# Designing a nanobody against serine acetyltransferase

The target is serine acetyltransferase from Bacillaceae: MENLKRDIKVNKFSDPTKACLFITYRLGNWVYYNLKIPLFRELVLFIYKILDLIFIRIINNAQIPARAKIGGGLRLPHGGNGIIIHPNAEIGENCTIFHQVTIGYKDSPTKSYGPPILKNSVYVGAGAKILGDIIIEDESIIGANAVVVKNVPLKSTAVGIPAQIIKQAKK

The starting nanobody, numbered sequentially rather than by an antibody scheme, is: QVQLVESGGGLVRTGGSLRLSCAASGSLSSIVVTKWYRQAPGLQREWIATILDEDYTRYASSVEGRFTGSRENEETVYLYLNNLEPEDTAVYYCEVLDLARRASYWGQGTQVTVSS

Co-folded model of the target and the binder:
Amino acid sequence: MENLKRDIKVNKFSDPTKACLFITYRLGNWVYYNLKIPLFRELVLFIYKILDLIFIRIINNAQIPARAKIGGGLRLPHGGNGIIIHPNAEIGENCTIFHQVTIGYKDSPTKSYGPPILKNSVYVGAGAKILGDIIIEDESIIGANAVVVKNVPLKSTAVGIPAQIIKQAKK
Amino acid sequence: QVQLVESGGGLVRTGGSLRLSCAASGSLSSIVVTKWYRQAPGLQREWIATILDEDYTRYASSVEGRFTGSRENEETVYLYLNNLEPEDTAVYYCEVLDLARRASYWGQGTQVTVSS
């Protein structure tokens, strides 16, 4: 409830399908972690799966799983369009995530690395891929279409393929 | 070469307001991040604001609620300084990060002096 209220404060809802996305994810997340009544939990999770199919997977063409831990105040300027978040991902408070963003594991021929952890107030530009066992620290900015496979320090800006930190010019 | 020019500084009484501007002399890419810093005499440069777009702005706790940034376009950003206090006296600098060029640029700074 509190997280949903915070989400509402930071988003524009001229399109009601964005509101449905937030309600569906926050319901699913709360049920997944908090509801302990056996048969009732199964019923609500079944209803949630139907809502997820409609409002997240079909209408928003997204995957934002109930198990993913996402802090309140999530800003989605273009709704969920093309966003894919791994169930094990963690995302802090007040983050901004644009369309076509992937937050998931990095696979190699021999092993899989993940999940990514995004801290608070991270800005993720359109089309960015955040992959692997990495930490994106507070108040960092990920440029559009960046492929981030290394940690991003506090208040840094990462851009490019593969993403690199923009060096601050000395004055 | 892109060069930044800060302007709008000056002398103001406590409680006054100023509008600083950060303007680029050349073309920037369509996605840039503007940061504001200030440096009082004898102190280290202090980050005070980050301005990306109309919906992503961040401020240092020392100025939050009093300073507001806005982006006019890719090349021009304003920083509104309200309810100024003597401790806000400093040289104010902007830094622009051009994400496509993977480059950052600095201005020369503009002096803000707040009298009691």
């Amino acid at each position: 409830m509190e997280n949903l209220k915070r989400d509402i404060k930071v988003n524009k809802f001229s399109d009601p399908t964005k509101a449905c996305l937030f309600i569906t994810y926050r319901l699913g997340n709360w049920v997944y972690y908090n509801l302990k009544i056996p048969l009732f939990r199964e019923l609500v999770l079944f209803i949630y799966k139907i809502l997820d199919l409609i409002f997240i997977r079909i209408i928003n063409n997204a995957q934002i799983p109930a198990r993913a831990k996402i802090g309140g105040g999530l800003r989605l300027p273009h709704g969920g369009n093309g966003i894919i978040i791994h169930p094990n991902a963690e995302i802090g408070e007040n983050c901004t995530i644009f369309h076509q963003v992937t937050i998931g594991y990095k696979d190699s021929p021999t092993k899989s690395y993940g999940p990514p952890i995004l801290k608070n107030s991270v800005y993720v530009g359109a089309g960015a891929k955040i992959l692997g066992d990495i930490i994106i620290e507070d108040e960092s900015i990920i440029g559009a279409n960046a492929v981030v496979v290394k940690n991003v320090p506090l208040k840094s800006t990462a851009v490019g393929i593969p993403a690199q930190i923009i060096k601050q010019a000395k004055k | 070469q892109v060069q930044l020019v800060e302007s709008g500084g000056g002398l103001v009484r406590t409680g006054g307001s100023l509008r600083l501007s950060c303007a680029a002399s050349g073309s920037l890419s369509s996605i840039v991040v503007t940061k504001w810093y200030r440096q009082a005499p004898g102190l280290q440069r202090e980050w005070i604001a980050t301005i990306l777009d109309e919906d992503y702005t961040r401020y240092a706790s020392s100025v939050e609620g009093r300073f507001t940034g806005s982006r006019e376009n890719e090349e021009t950003v304003y920083l509104y300084l309200n309810n100024l206090e003597p401790e806000d006296t400093a040289v104010y600098y902007c830094e622009v990060l051009d994400l496509a060029r993977r480059a950052s640029y600095w201005g020369q700074g503009t002096q803000v002096t707040v009298s009691s």

Every structure and effect described here is a computational prediction, judged at the binding interface rather than measured.

## The CDR3 and CDR2 loops

Round 1 makes the mutation R102E in the nanobody's CDR3, where the arginine rests against target V159. Predicted binding is reduced, and the starting design remains the parent. The model cannot place the variant reliably, so it is unclear what the charge reversal disturbs.

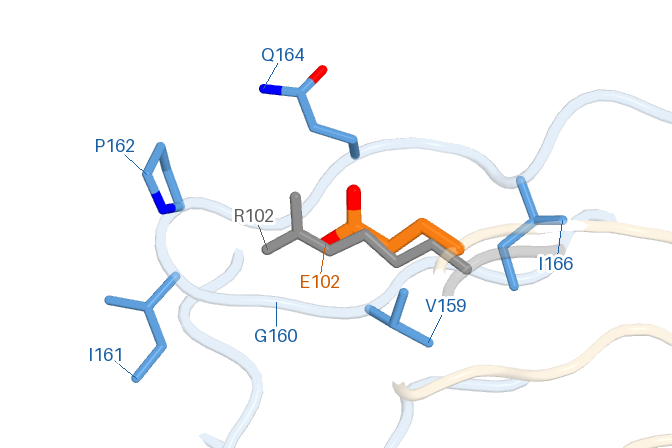
R102E near target V159 and I166, with the old side chain in gray, the new one in orange and target residues in blue. Dashes in these pictures mark polar contacts in a single prediction; only those that persist from model to model count as bonds in the text.

Round 2 pairs L52W with R58Q in CDR2. The leucine lies against target Y123, and the arginine hydrogen-bonds to the backbone of target N94. Computed binding goes down, and both mutations are dropped. No dependable structure emerges, but tryptophan may crowd Y123, or the shorter glutamine may fall short of N94.

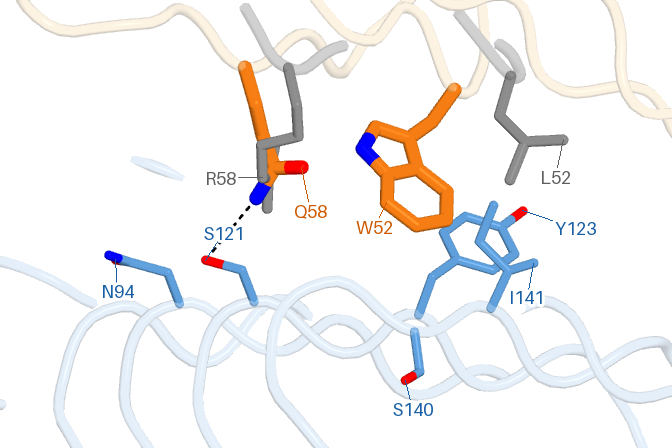
L52W and R58Q with target N94, S121, Y123 and I141.

Round 3 combines D53G, E54I and L97K. In CDR2, D53 grazes target R75 and Y123, and E54 just reaches target K12; in CDR3, L97 sits against target I166. The variant is less likely to bind, by the model, and its placement is uncertain. Removing acids near basic residues could be costly, as could putting a charge against isoleucine.

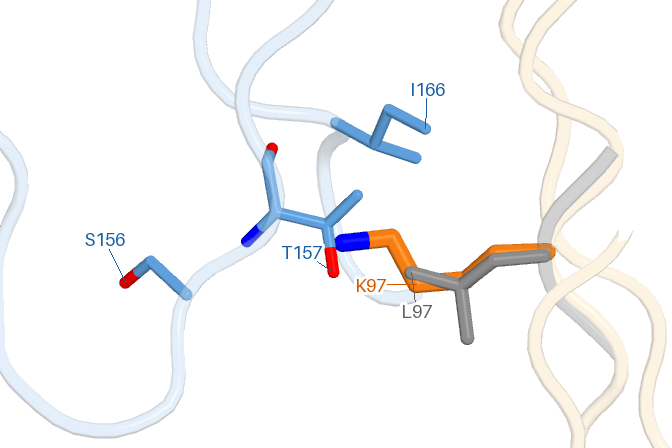
L97K laid onto the parent's pose, beside target S156, T157 and I166.

Round 4 tries A100G, at a CDR3 position with no lasting contact with the target. Predicted binding is essentially unchanged, so the parent stays. Glycine makes no steady contact either, suggesting that the lost methyl group contributes little.

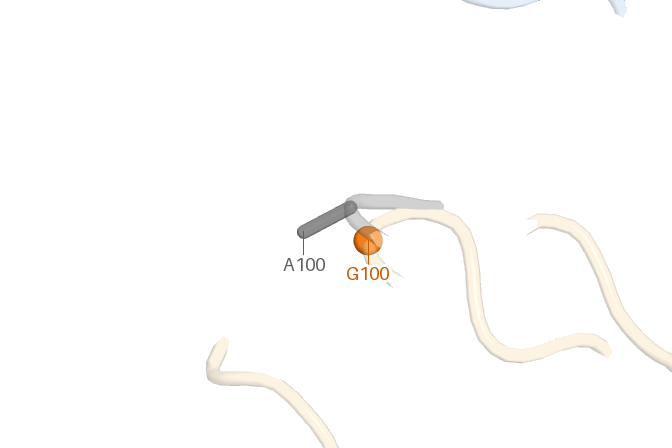
A100G, with no target residue close enough to be drawn.

## Around the target's Y123 and I166

Round 5 brings together Y56F and R102K. In CDR2, Y56 leans on target Y123 and I141 and hydrogen-bonds to the backbone of target S121, while R102 touches target V159. The pair is predicted to be damaging and is discarded. Phenylalanine lacks the hydroxyl for that hydrogen bond, but with two mutations and no trustworthy pose, the cause stays open.

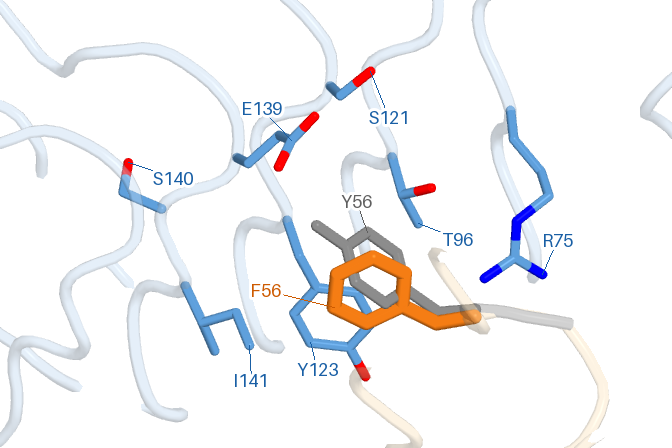
Y56F laid onto the parent's pose, among target S121, Y123 and I141.

Round 6 tests A103L in CDR3, where alanine only brushes target I166. The mutation is predicted to be tolerated, with no clear gain, and is not adopted. Leucine reaches target A169, as does the neighboring nanobody residue Y105, while the nanobody's W106 loses its packing there. The nanobody's S104 now bonds to target K167 and A169 through its backbone instead of its side chain. These gains and losses may roughly cancel.

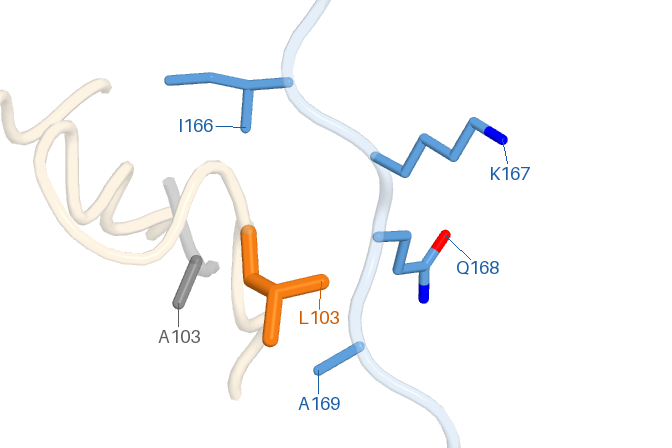
A103L beside target I166, K167, Q168 and A169.

Round 7 introduces D53E, D55T and D98S. D55 forms a salt bridge with target R75, whereas D53 lightly touches target R75 and Y123, and D98, in CDR3, skims target I166. Computed binding drops, leaving the parent in place. The model settles on no firm arrangement, though neutral threonine cannot keep the salt bridge, which is one plausible cost.

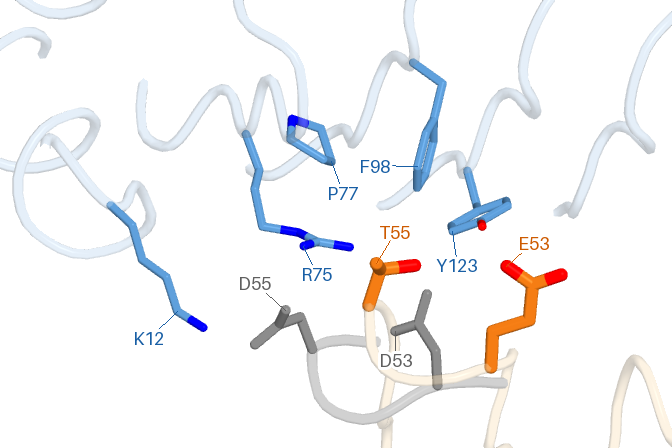
D55T and D53E laid onto the parent's pose, near target K12, R75 and Y123.

Round 8 makes Y56W and D98V, replacing the tyrosine that meets target S121, Y123 and I141 and the aspartate at the fringe of target I166. By the model, this design is less likely to bind, and it is set aside. Its pose is unreliable; the larger ring may fit poorly, or valine may alter the shape of CDR3.

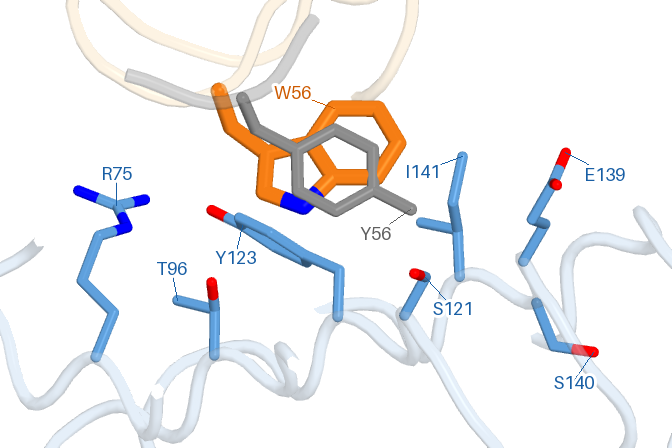
Y56W among target R75, S121, Y123 and I141.

Round 9 combines D55Y, Y56M and A103M. The old residues supply, respectively, the salt bridge to target R75, the ring against target Y123 and I141, and a faint touch on target I166. Predicted binding is reduced, and none is kept. There is no credible pose to inspect, but losing a charge pair and an adjacent aromatic ring could loosen CDR2.

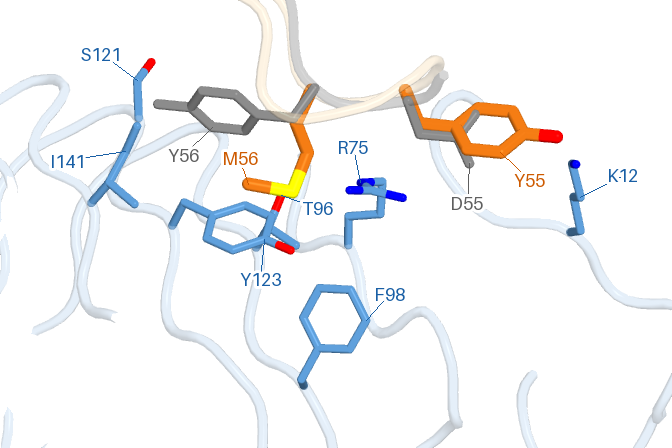
Y56M and D55Y laid onto the parent's pose, near target R75, Y123 and I141.

## CDR3 and the target's C-terminal stretch

Round 10 joins R102E and A103L, where arginine contacts target V159 and alanine lies just within reach of target I166. Computed binding goes up, and this design becomes the parent. Glutamate keeps the V159 contact, L103 and Y105 of the nanobody settle against target A169, and its S104 pairs backbone to backbone with target K167 and A169. Nanobody L99 loses touch with target T157 and I166.

Alone, R102E hurts the prediction and A103L is neutral, so the benefit seems to belong to the combination. Perhaps leucine supports a loop arrangement that accommodates glutamate, though the contacts do not establish this.

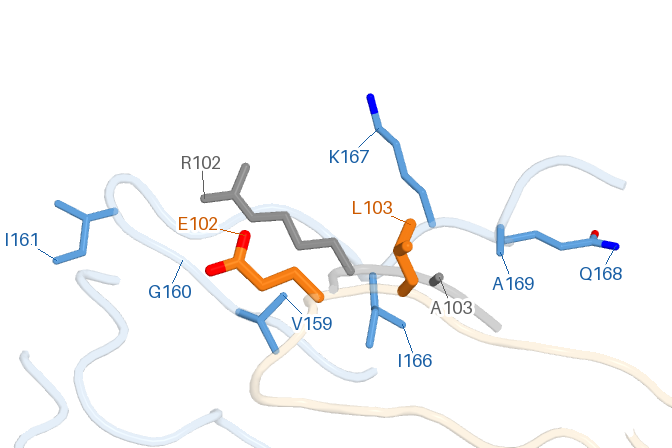
R102E and A103L beside target V159, I166 and A169.

Round 11 adds A100G and S104R. The alanine has no persistent partner, and the serine makes those backbone hydrogen bonds to target K167 and A169. The pair is predicted to be advantageous and is carried forward. Arginine preserves the backbone pairing, lies along target I166 and Q168, and hydrogen-bonds to Q168, while glycine remains out of contact. The longer side chain is a plausible source of the gain, although it is never tested alone.

Distant contacts shift too. Nanobody D53 gains a salt bridge to target R75 and a hydrogen bond to target Y123, and nanobody D55 pairs with target K12. Meanwhile, the nanobody's V33 leaves target I141, and its K35 and W47 leave target K155.

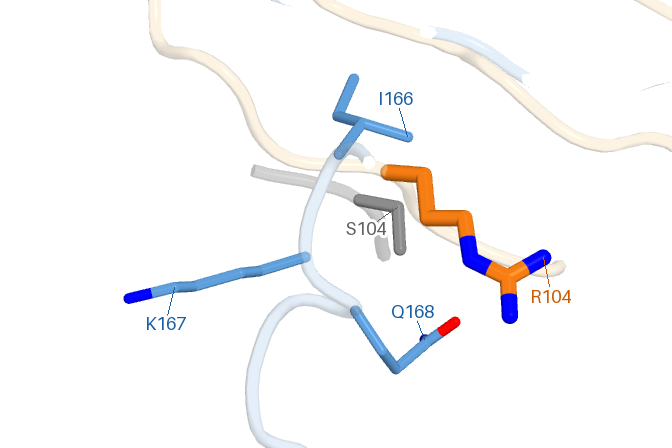
S104R alongside target I166, K167 and Q168.

Round 12 tries Y56N with L103I. In this parent, the tyrosine rests on target R75 and the leucine on target K167 and A169. Predicted binding falls sharply, so the parent stands. The variant cannot be positioned with confidence. Asparagine offers much less surface than tyrosine, and isoleucine branches closer to the backbone than leucine; either could spoil the fit.

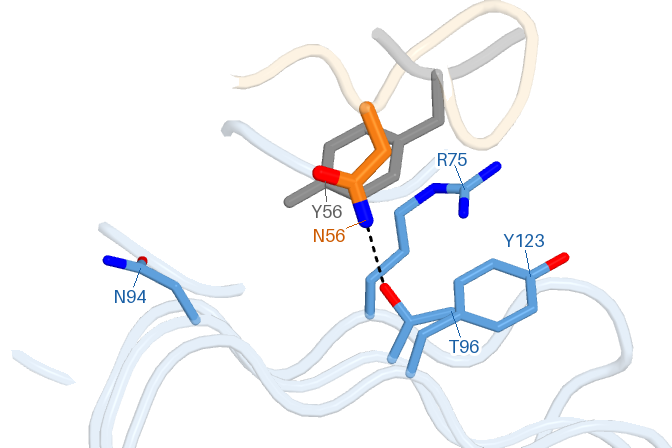
Y56N near target R75, N94, T96 and Y123.

## Around the target's A144, T157 and V159

Round 13 makes I31D in CDR1, where isoleucine only grazes target A144. The design is more likely to bind, by the model, and takes over as the parent. Aspartate touches A144 just as lightly, and nanobody L99 gains a contact with target I141. The contacts do not clearly explain the improvement, although a largely exposed position may suit a polar side chain.

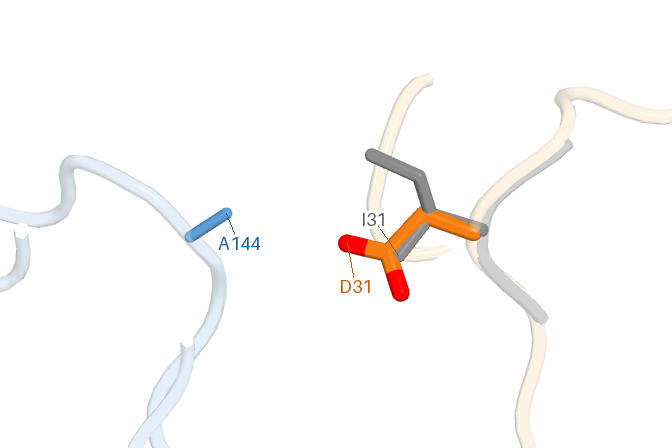
I31D next to target A144.

Round 14 combines L52V, D98N and E102D. L52 meets target Y123, D98 is at the edge of target I166, and E102 lies on target V159. Computed binding goes down steeply, and all are discarded. With no reliable pose, blame cannot be assigned, but valine and aspartate each shorten a side chain that was reaching the target.

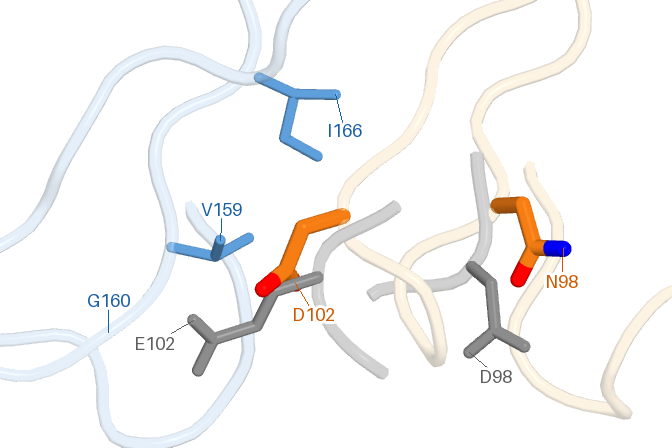
E102D and D98N near target V159, G160 and I166.

Round 15 tests L97I alone, at the CDR3 leucine that contacts target T157 and I166. This small mutation is predicted to be severely damaging, and leucine stays. Isoleucine keeps T157 but loses I166. Elsewhere, nanobody R58 loses its hydrogen bond to target N94, and nanobody L103 leaves target K167. The two isomers are similarly hydrophobic, so shape is the likely issue: moving the branch toward the backbone appears to disturb how the loop sits.

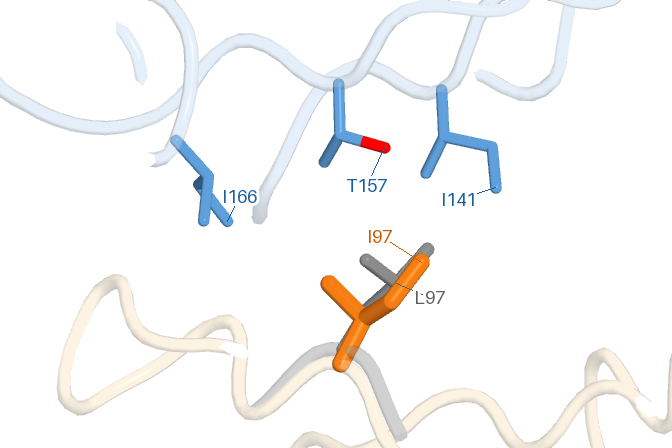
L97I with target I141, T157 and I166.

Round 16 makes R58P, L99I and R104E. R58 hydrogen-bonds to the backbone of target N94 and S121 and rests on S121. L99 touches target I141, G143 and V159, and R104 lies along target I166 and Q168 while pairing with the backbone of target K167 and A169. Predicted binding is improved, and all three mutations are kept.

Proline makes no steady contact, isoleucine retains G143 and V159, and glutamate preserves the arginine's packing and backbone bonds. Nanobody L52 gains target I141, nanobody Y56 gains target Y123, and nanobody W106 gains target Q168, while nanobody L103 loses target K167. No single mutation can take the credit, but position 104 seems to accept either charge on a long side chain.

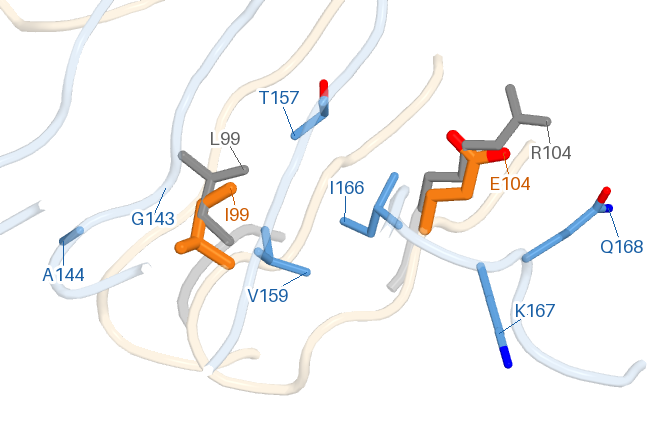
R104E and L99I with target G143, V159, I166, K167 and Q168.

## What this target wants

The best design comes from round 16 and carries I31D, R58P, L99I, A100G, R102E, A103L and S104E. It is far more likely to bind than the start, by the model, and its interface is confidently predicted.

Its sequence is: QVQLVESGGGLVRTGGSLRLSCAASGSLSSDVVTKWYRQAPGLQREWIATILDEDYTPYASSVEGRFTGSRENEETVYLYLNNLEPEDTAVYYCEVLDIGRELEYWGQGTQVTVSS

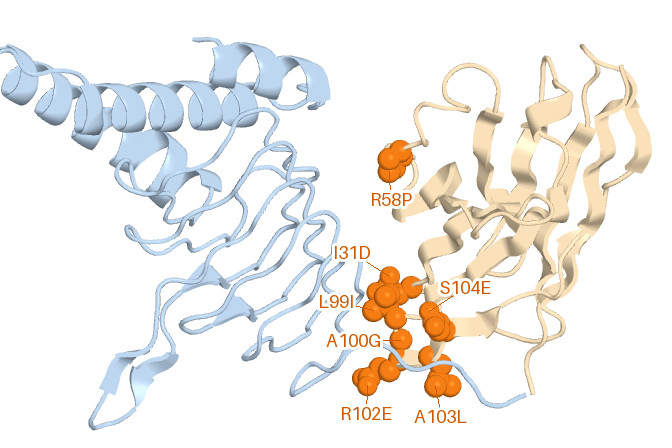
The final complex, with the target in pale blue, the nanobody in pale orange and side chains that differ from the start as orange spheres.

In CDR3, the predictions favor well-fitted nonpolar contacts: leucine at 97 against target T157 and I166, and a branched hydrophobic residue at 99 against target G143 and V159. They favor glutamate at 102, on target V159, when leucine at 103 accompanies it, on target A169. Position 104 suits a long side chain across target I166 and Q168, with its backbone bonded to target K167 and A169. The nanobody's Y105, W106 and Q1 extend the contact along that tail.

In CDR2, the predictions favor aspartates at 53 and 55 facing target R75 and K12, leucine at 52 on target Y123 and I141, and tyrosine at 56 on target R75 and Y123. Every replacement at these positions comes in a design with lower predicted binding, though always alongside other mutations. At the margins, CDR1 does better with aspartate than isoleucine at 31, and the hydrogen bonds from 58 appear dispensable.

The predictions argue against isoleucine at 97, glutamate at 102 without its leucine neighbor and, less firmly, removing the CDR2 aspartates or tyrosine. Even a conservative substitution can be costly on this surface, and a mutation that looks unhelpful alone may be worth testing with its neighbor.